# Side-chain changes in a minibinder against an NTF2 family protein

The target is a nuclear transport factor 2 (NTF2) family protein from Robiginitomaculaceae, possibly a single domain of the full protein.

Target sequence: MTDLKAIVEAMYNASAVGDFEKVESFLTDDFRVEEAELLPFAGLYTGKQCLRKLFPIVMETMGVVGMERGEMLVGTNSVANKVTLLLSDDNLEPIEMMEVTLFKGDKVCEIRPYYFNPKQAIRACEAQSKANK

The site combines helical stretches around target F20 and P56, a strand carrying V65, and nearby loops. Its nonpolar side chains lie among charged ones such as R52, K53 and E60. The binder has 93 residues and meets this surface with two helices.

Starting binder: SEEYEKRIEELVRQIMETMAQMKYYHKKAQKLKRKKKAAEAEQGENGEGPDSEDGKEIKKLEKKLLVLRNILRRLLKRWVNLIREEIEVTEAH

A model of the two together, with the target as the first chain:
Amino acid sequence: MTDLKAIVEAMYNASAVGDFEKVESFLTDDFRVEEAELLPFAGLYTGKQCLRKLFPIVMETMGVVGMERGEMLVGTNSVANKVTLLLSDDNLEPIEMMEVTLFKGDKVCEIRPYYFNPKQAIRACEAQSKANK
Amino acid sequence: SEEYEKRIEELVRQIMETMAQMKYYHKKAQKLKRKKKAAEAEQGENGEGPDSEDGKEIKKLEKKLLVLRNILRRLLKRWVNLIREEIEVTEAH
Repeated sequence: MTDLKAIVEAMYNASAVGDFEKVESFLTDDFRVEEAELLPFAGLYTGKQCLRKLFPIVMETMGVVGMERGEMLVGTNSVANKVTLLLSDDNLEPIEMMEVTLFKGDKVCEIRPYYFNPKQAIRACEAQSKANK
Repeated sequence: SEEYEKRIEELVRQIMETMAQMKYYHKKAQKLKRKKKAAEAEQGENGEGPDSEDGKEIKKLEKKLLVLRNILRRLLKRWVNLIREEIEVTEAH
């Protein structure tokens, strides 16, 4: 029996210390992330190395200055983890989202970000773009 | 390759330390903002503006947060540039 929660926790712990080789060891060769169409980093990203490329881009573009992980819900082939993104712009509320990790056996084949309020993510990117000037 | 991975690990360590400090100061500032707002609701708006003791501390914390935000921004840009550099080296003949 595959312990999906333990795999997701191991990936998070590896990410927190920058060990992306370990993160990538948990991924399928055809791993994918699709970012929402209206965001500046919208698109489909494929391959084991896409997480190390996307992480700094998303954080810088959206103005993320902190992340809090909450409850983890475990399904048959998925793990959903509540994430709160703290923003540099004090006028903006933190972004609440569900990060859903999809499995093919004991490997992760997709991570899907689900924003509670996608318009807030768009506004965060706009505010960050103005602040970077 | 191994050099780039070690450089990414060092950047991530610095980023996580910066974010941890930002989280700490943010929570401290929010606690003081809630305390100040509660006091104003009980006593009215009688001179407890931004220049009160709590108002001054909030300003100090916000200044610290601005400095940390700029550090974080620079670290993230270094990470993006490092990835671009690694791609260019890997694809060169």

All structures and outcomes here come from computation, with nothing measured in an experiment. Each candidate is built from, and compared with, the best design so far, called the reference.

## Candidate 1: L76D

L76D is predicted to weaken binding greatly. Binder L76, in helix 2, rests against target P56, M59 and E60, whereas the aspartate version cannot be placed reliably. Losing nonpolar surface and putting a negative charge beside E60 are both plausible costs. The starting design remains the reference.

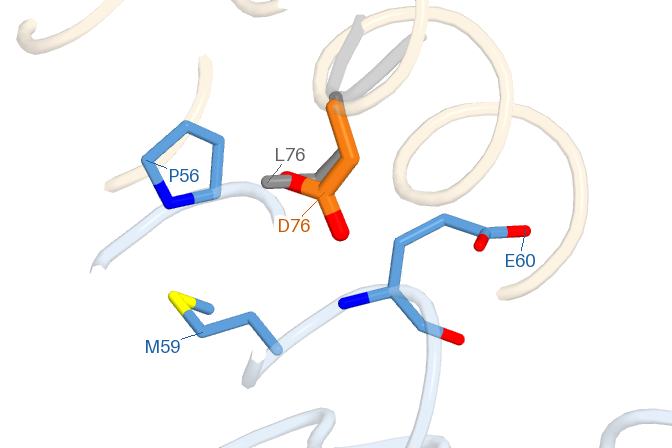
L76D laid onto the earlier design's pose near target P56, M59 and E60, with the old side chain gray, the new one orange and target residues blue. Here and below, any dashes link polar atoms that lie close in one sampled model; the description keeps to bonds found in a majority of the models.

## Candidate 2: L76F

With L76F, predicted binding is improved. Phenylalanine keeps leucine's partners, target P56, M59 and E60, and its broad ring may cover them more fully. Elsewhere, binder R73 now leans against target E60 and binder W79 hydrogen-bonds to the backbone of target R52, while binder M19 loses touch with target M59. This candidate becomes the reference.

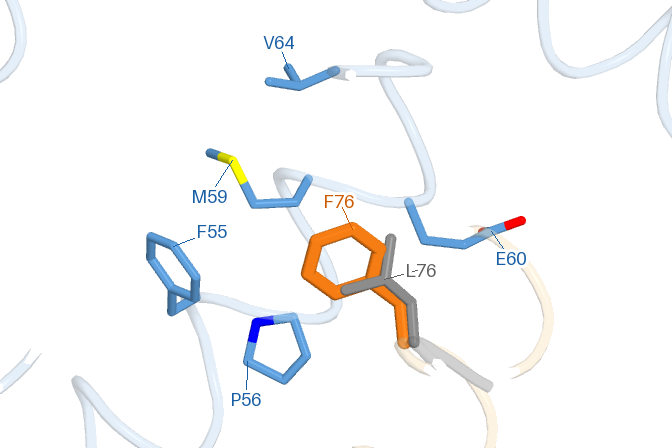
L76F with target F55, P56, M59, E60 and V64.

## Candidate 3: I8L and K77F

Together, I8L and K77F score far below the reference. Binder I8 in helix 1 touches target F20, and binder K77 in helix 2 lies against target E60. No dependable arrangement emerges for the pair. Leucine reshapes a hydrophobic contact and phenylalanine removes a positive charge near an acid, so either could be responsible.

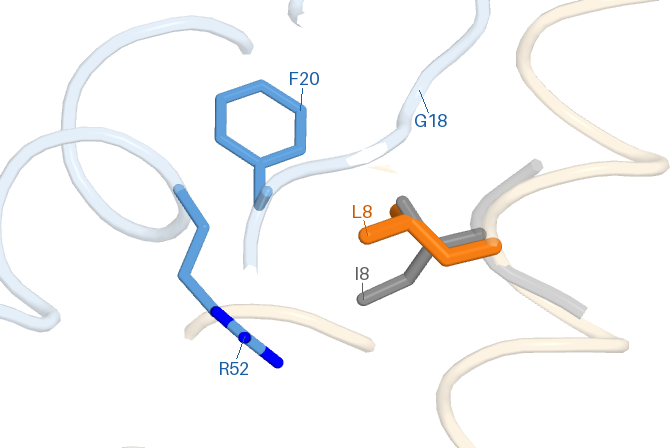
I8L laid onto the earlier design's pose, with target G18, F20 and R52.

## Candidate 4: R69Y

R69Y is predicted to be strongly deleterious. The binder's helix 2 arginine meets S88 in a target loop, and with tyrosine the complex becomes uncertain. A flexible, charged side chain may suit this polar spot better than a rigid ring.

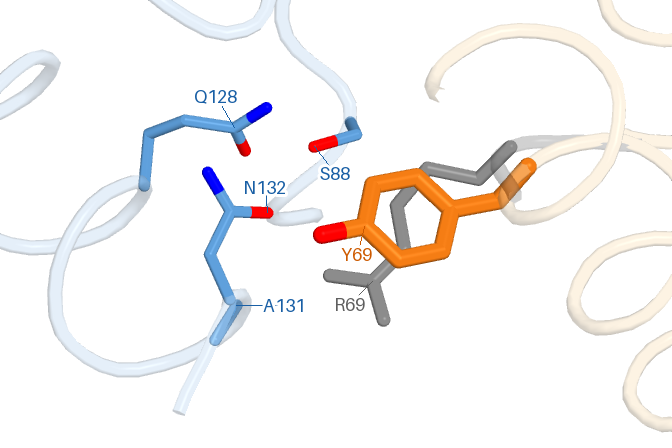
R69Y laid onto the earlier design's pose, with target S88, Q128, A131 and N132.

## Candidate 5: V12A and F76I

Predicted binding is sharply reduced by V12A with F76I. Binder V12 in helix 1 sits against target V17 and G18, while F76 covers the patch around target P56. Both replacements are smaller, and thinner packing on both helices could explain why no convincing pose is found. Their separate effects are unknown.

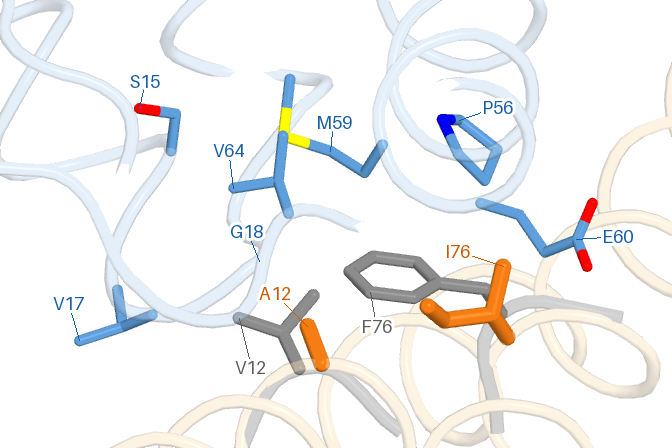
F76I and V12A laid onto the earlier design's pose, with target S15, V17, G18, P56, M59, E60 and V64.

## Candidate 6: E9L

E9L scores well below the reference. Binder E9, in helix 1, touches target G18 and sits near the like charge of target D19. Leucine would remove that repulsion, yet the binder's placement becomes unreliable. The contacts do not explain this result.

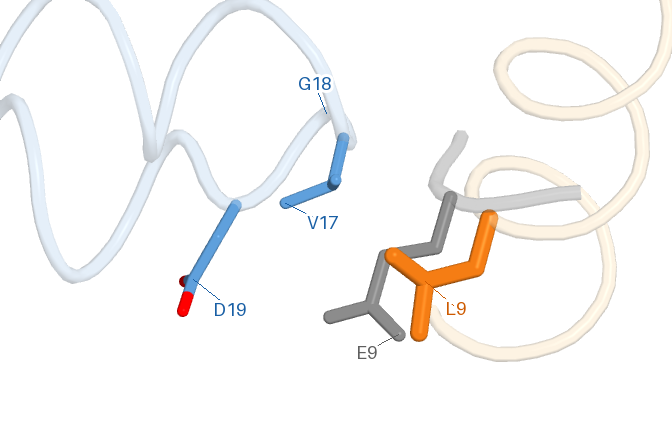
E9L with target V17, G18 and D19.

## Candidate 7: R73Y

A large drop in predicted binding follows R73Y. Binder R73 in helix 2 lies along target E60, and the tyrosine version has no trustworthy pose. Arginine's reach and positive charge probably fit this acidic neighbor better than a neutral ring does.

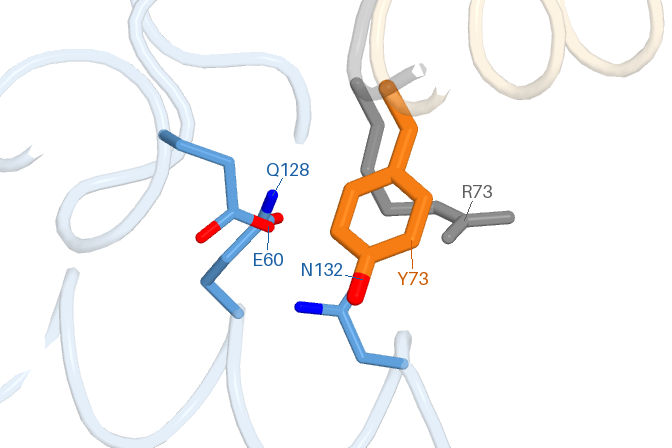
R73Y laid onto the earlier design's pose, with target E60, Q128 and N132.

## Candidate 8: M16S and V80K

M16S with V80K is predicted to be roughly neutral. In helix 1, binder M16 only grazes target A16, whereas serine hydrogen-bonds to its backbone. In helix 2, lysine keeps V80's contact with target P56, reaches I57 and forms a salt bridge with E60. However, binder H26 loses a hydrogen bond to target D90, and binder R73 leaves E60. Gains and losses may cancel, and the reference stays.

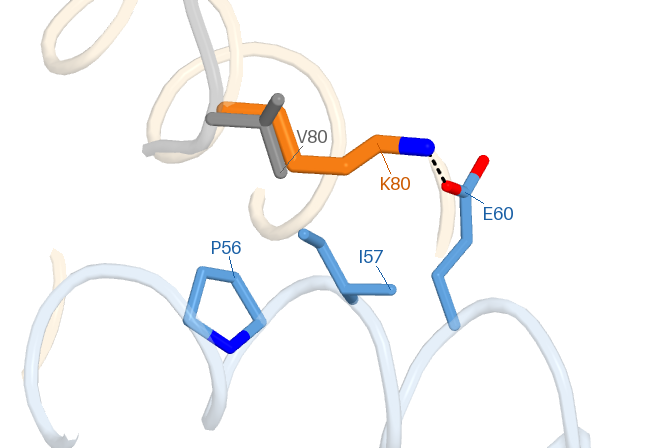
V80K with target P56, I57 and E60.

## Candidate 9: E9N and M22I

The combination of E9N and M22I is predicted to weaken binding. Asparagine removes the like-charge pairing with target D19 but only brushes V17, G18 and D19. Isoleucine retains the contact that binder M22, in helix 1, makes with target V65. The hydrogen bond from binder H26 to target D90 disappears. Looser contact at position 9 may contribute, though neither change is isolated.

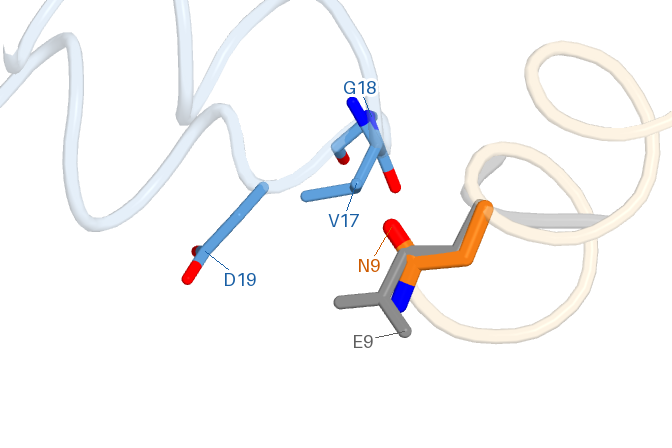
E9N with target V17, G18 and D19.

## Candidate 10: H26D and I83K

H26D plus I83K is predicted to be highly deleterious. Binder H26 in helix 1 hydrogen-bonds to target D90, and binder I83 in helix 2 nestles against target R52 and K53. The candidate finds no settled position. Each change brings like charges together, aspartate by D90 and lysine by the basic pair, making repulsion a reasonable explanation.

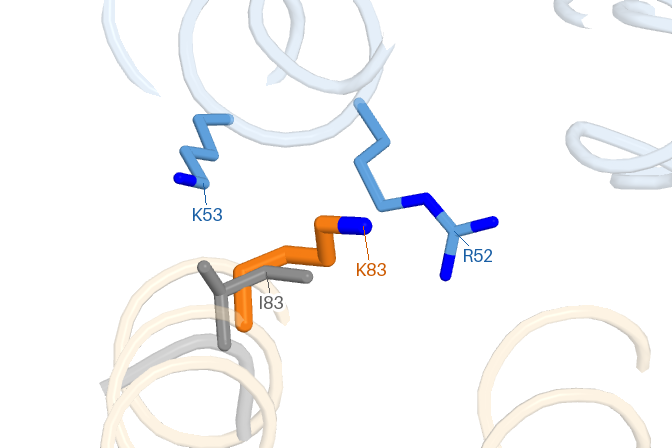
I83K laid onto the earlier design's pose, with target R52 and K53.

## Candidate 11: F76L and K77A

With F76L and K77A, predicted binding is greatly reduced. Binder F76 and K77 both touch target E60, with F76 also covering P56 and M59, and trimming both leaves the pose in doubt. Leucine supports a defined interface in the starting design, so losing the lysine probably adds to the cost of losing the ring.

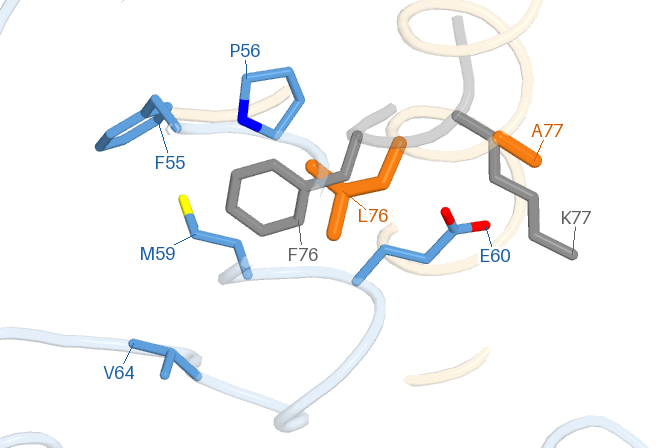
F76L and K77A with target F55, P56, M59, E60 and V64.

## Candidate 12: I87W

I87W scores below the reference. Tryptophan turns a glancing helix 2 contact with target K53 into a fuller one. Meanwhile, binder H26 and K33 lose their hydrogen bond and salt bridge to target D90, and binder I83 parts from target R52. The bulky ring may shift the binder, costing more than it gains locally.

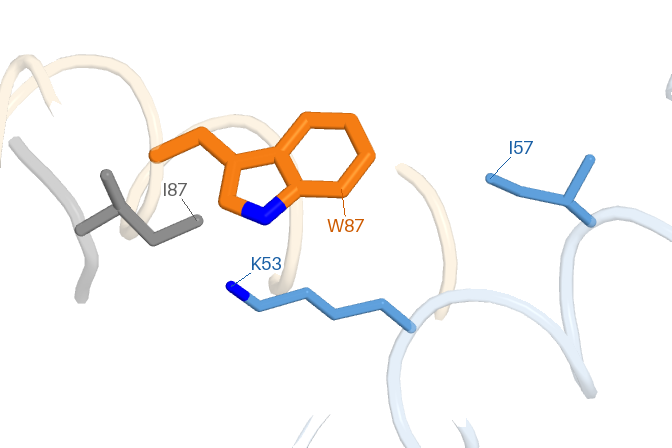
I87W with target K53 and I57.

## Candidate 13: K33N and F76L

Pairing K33N with F76L is predicted to weaken binding severely. Asparagine cannot replace the salt bridge from binder K33, in helix 1, to target D90, and leucine offers less surface to target P56, M59 and E60. The resulting complex is poorly defined, perhaps through both losses together.

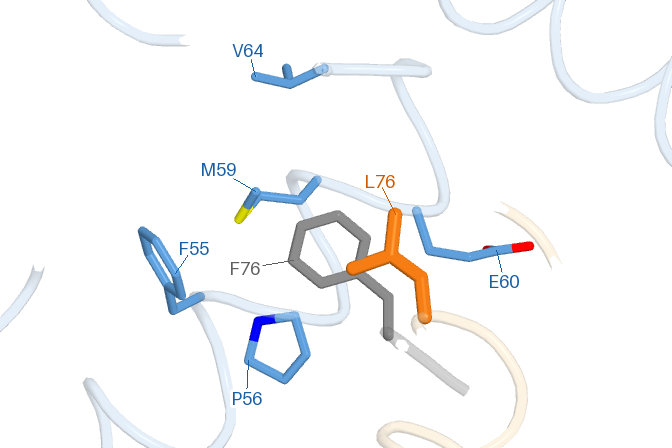
F76L with target F55, P56, M59, E60 and V64.

## Candidate 14: M16I

M16I falls far short of the reference in predicted binding. Binder M16 makes only slight contact with target A16, which does little to explain why isoleucine leaves no credible pose. Since serine is tolerated here alongside V80K, one possibility is that bulk branching close to the backbone fits badly.

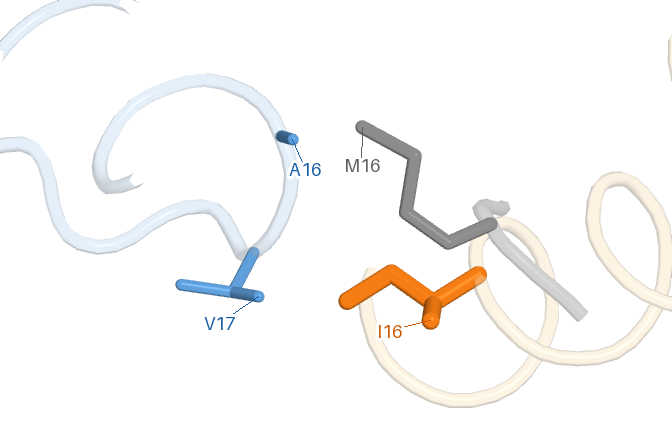
M16I with target A16 and V17.

## Candidate 15: L72A and K77E

L72A with K77E is predicted to be very deleterious. Binder L72 in helix 2 contacts target V65, and K77 adjoins target E60. Alanine strips away hydrophobic surface, while glutamate sets one acid beside another. Either might account for the unresolved placement.

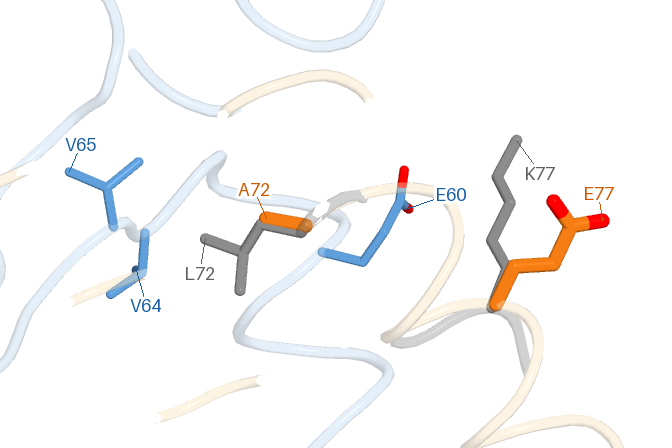
K77E and L72A laid onto the earlier design's pose, with target E60, V64 and V65.

## Candidate 16: E9S and K23E

Predicted binding is much reduced with E9S and K23E. Serine shortens the side chain facing target G18, and glutamate reverses the charge of binder K23, which forms a salt bridge from helix 1 to target E68. No firm pose results. Repulsion is plausible, but position 9 is also sensitive on its own.

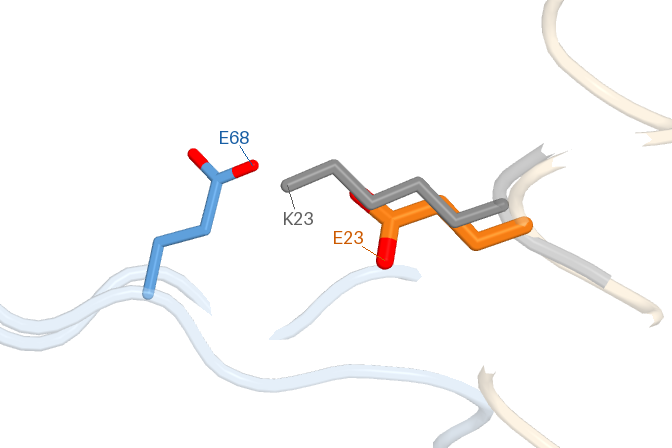
K23E laid onto the earlier design's pose, with target E68.

## Candidate 17: E9A and R69Y

The candidate carrying E9A and R69Y scores far below the reference. It replaces the binder side chains that meet target G18 and S88, and its docking is uncertain. R69Y alone already has this effect, so little can be learned about alanine at position 9.

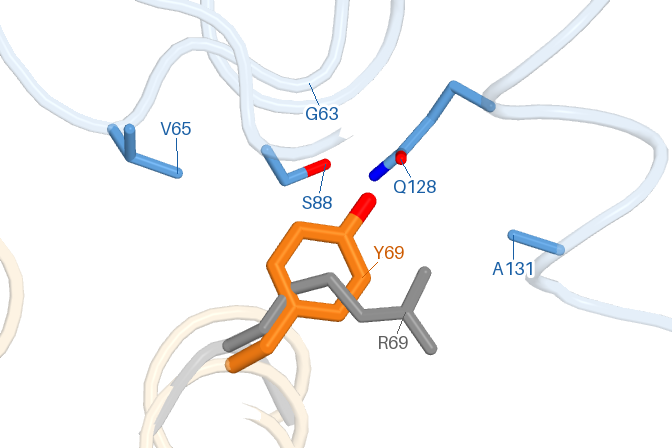
R69Y laid onto the earlier design's pose, with target G63, V65, S88, Q128 and A131.

## Candidate 18: V80I and N81A

V80I with N81A is predicted to strengthen binding greatly. Isoleucine keeps valine's contact with target P56 and extends to I57, plausibly enlarging the hydrophobic interface. Binder position 81 has no lasting target contact before or after, though alanine may stabilize helix 2. The gain belongs to the pair, and it comes despite losing the hydrogen bond from binder H26 to target D90. This candidate becomes the reference.

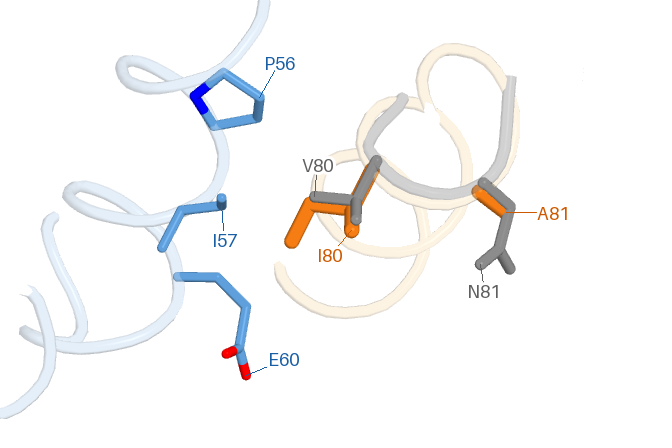
V80I and N81A with target P56, I57 and E60.

## The resulting design

The best design carries L76F, V80I and N81A. Its modelled interface is confident, and its predicted binding is far better than that of the start.

Final binder: SEEYEKRIEELVRQIMETMAQMKYYHKKAQKLKRKKKAAEAEQGENGEGPDSEDGKEIKKLEKKLLVLRNILRRLFKRWIALIREEIEVTEAH

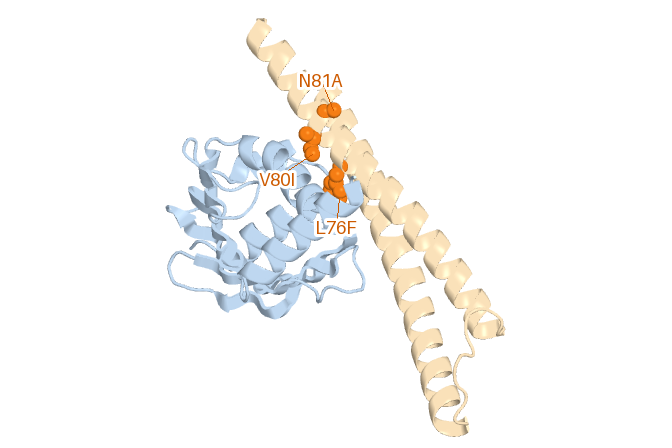
The whole final complex, with the target pale blue, the binder pale orange and side chains that differ from the start as orange spheres.

## What the predictions favor

The predictions favor broad hydrophobic coverage around target P56. Phenylalanine is the best residue tried at binder position 76, and isoleucine at 80, paired with alanine at 81, extends the contact to target I57. Binder W79, never varied, touches target F20, F55 and P56. Nonpolar binder residues complete the surface: I8 at target F20, V12 at V17 and G18, and M19, M22 and L72 at V65.

Around this core, the predictions favor keeping long charged side chains: binder R69 by target S88, R73 and K77 by target E60, and E9 by target G18 despite the neighboring D19. Binder E5 and E86 form salt bridges with target R52, while the H26 bond to target D90 appears dispensable.

The clearest things to avoid, from single changes, are aspartate at binder position 76, tyrosine at 69 or 73, leucine at 9, isoleucine at 16 and tryptophan at 87. Paired changes also argue, less directly, against shrinking hydrophobic contacts or placing like charges beside target E60, E68, D90, R52 and K53.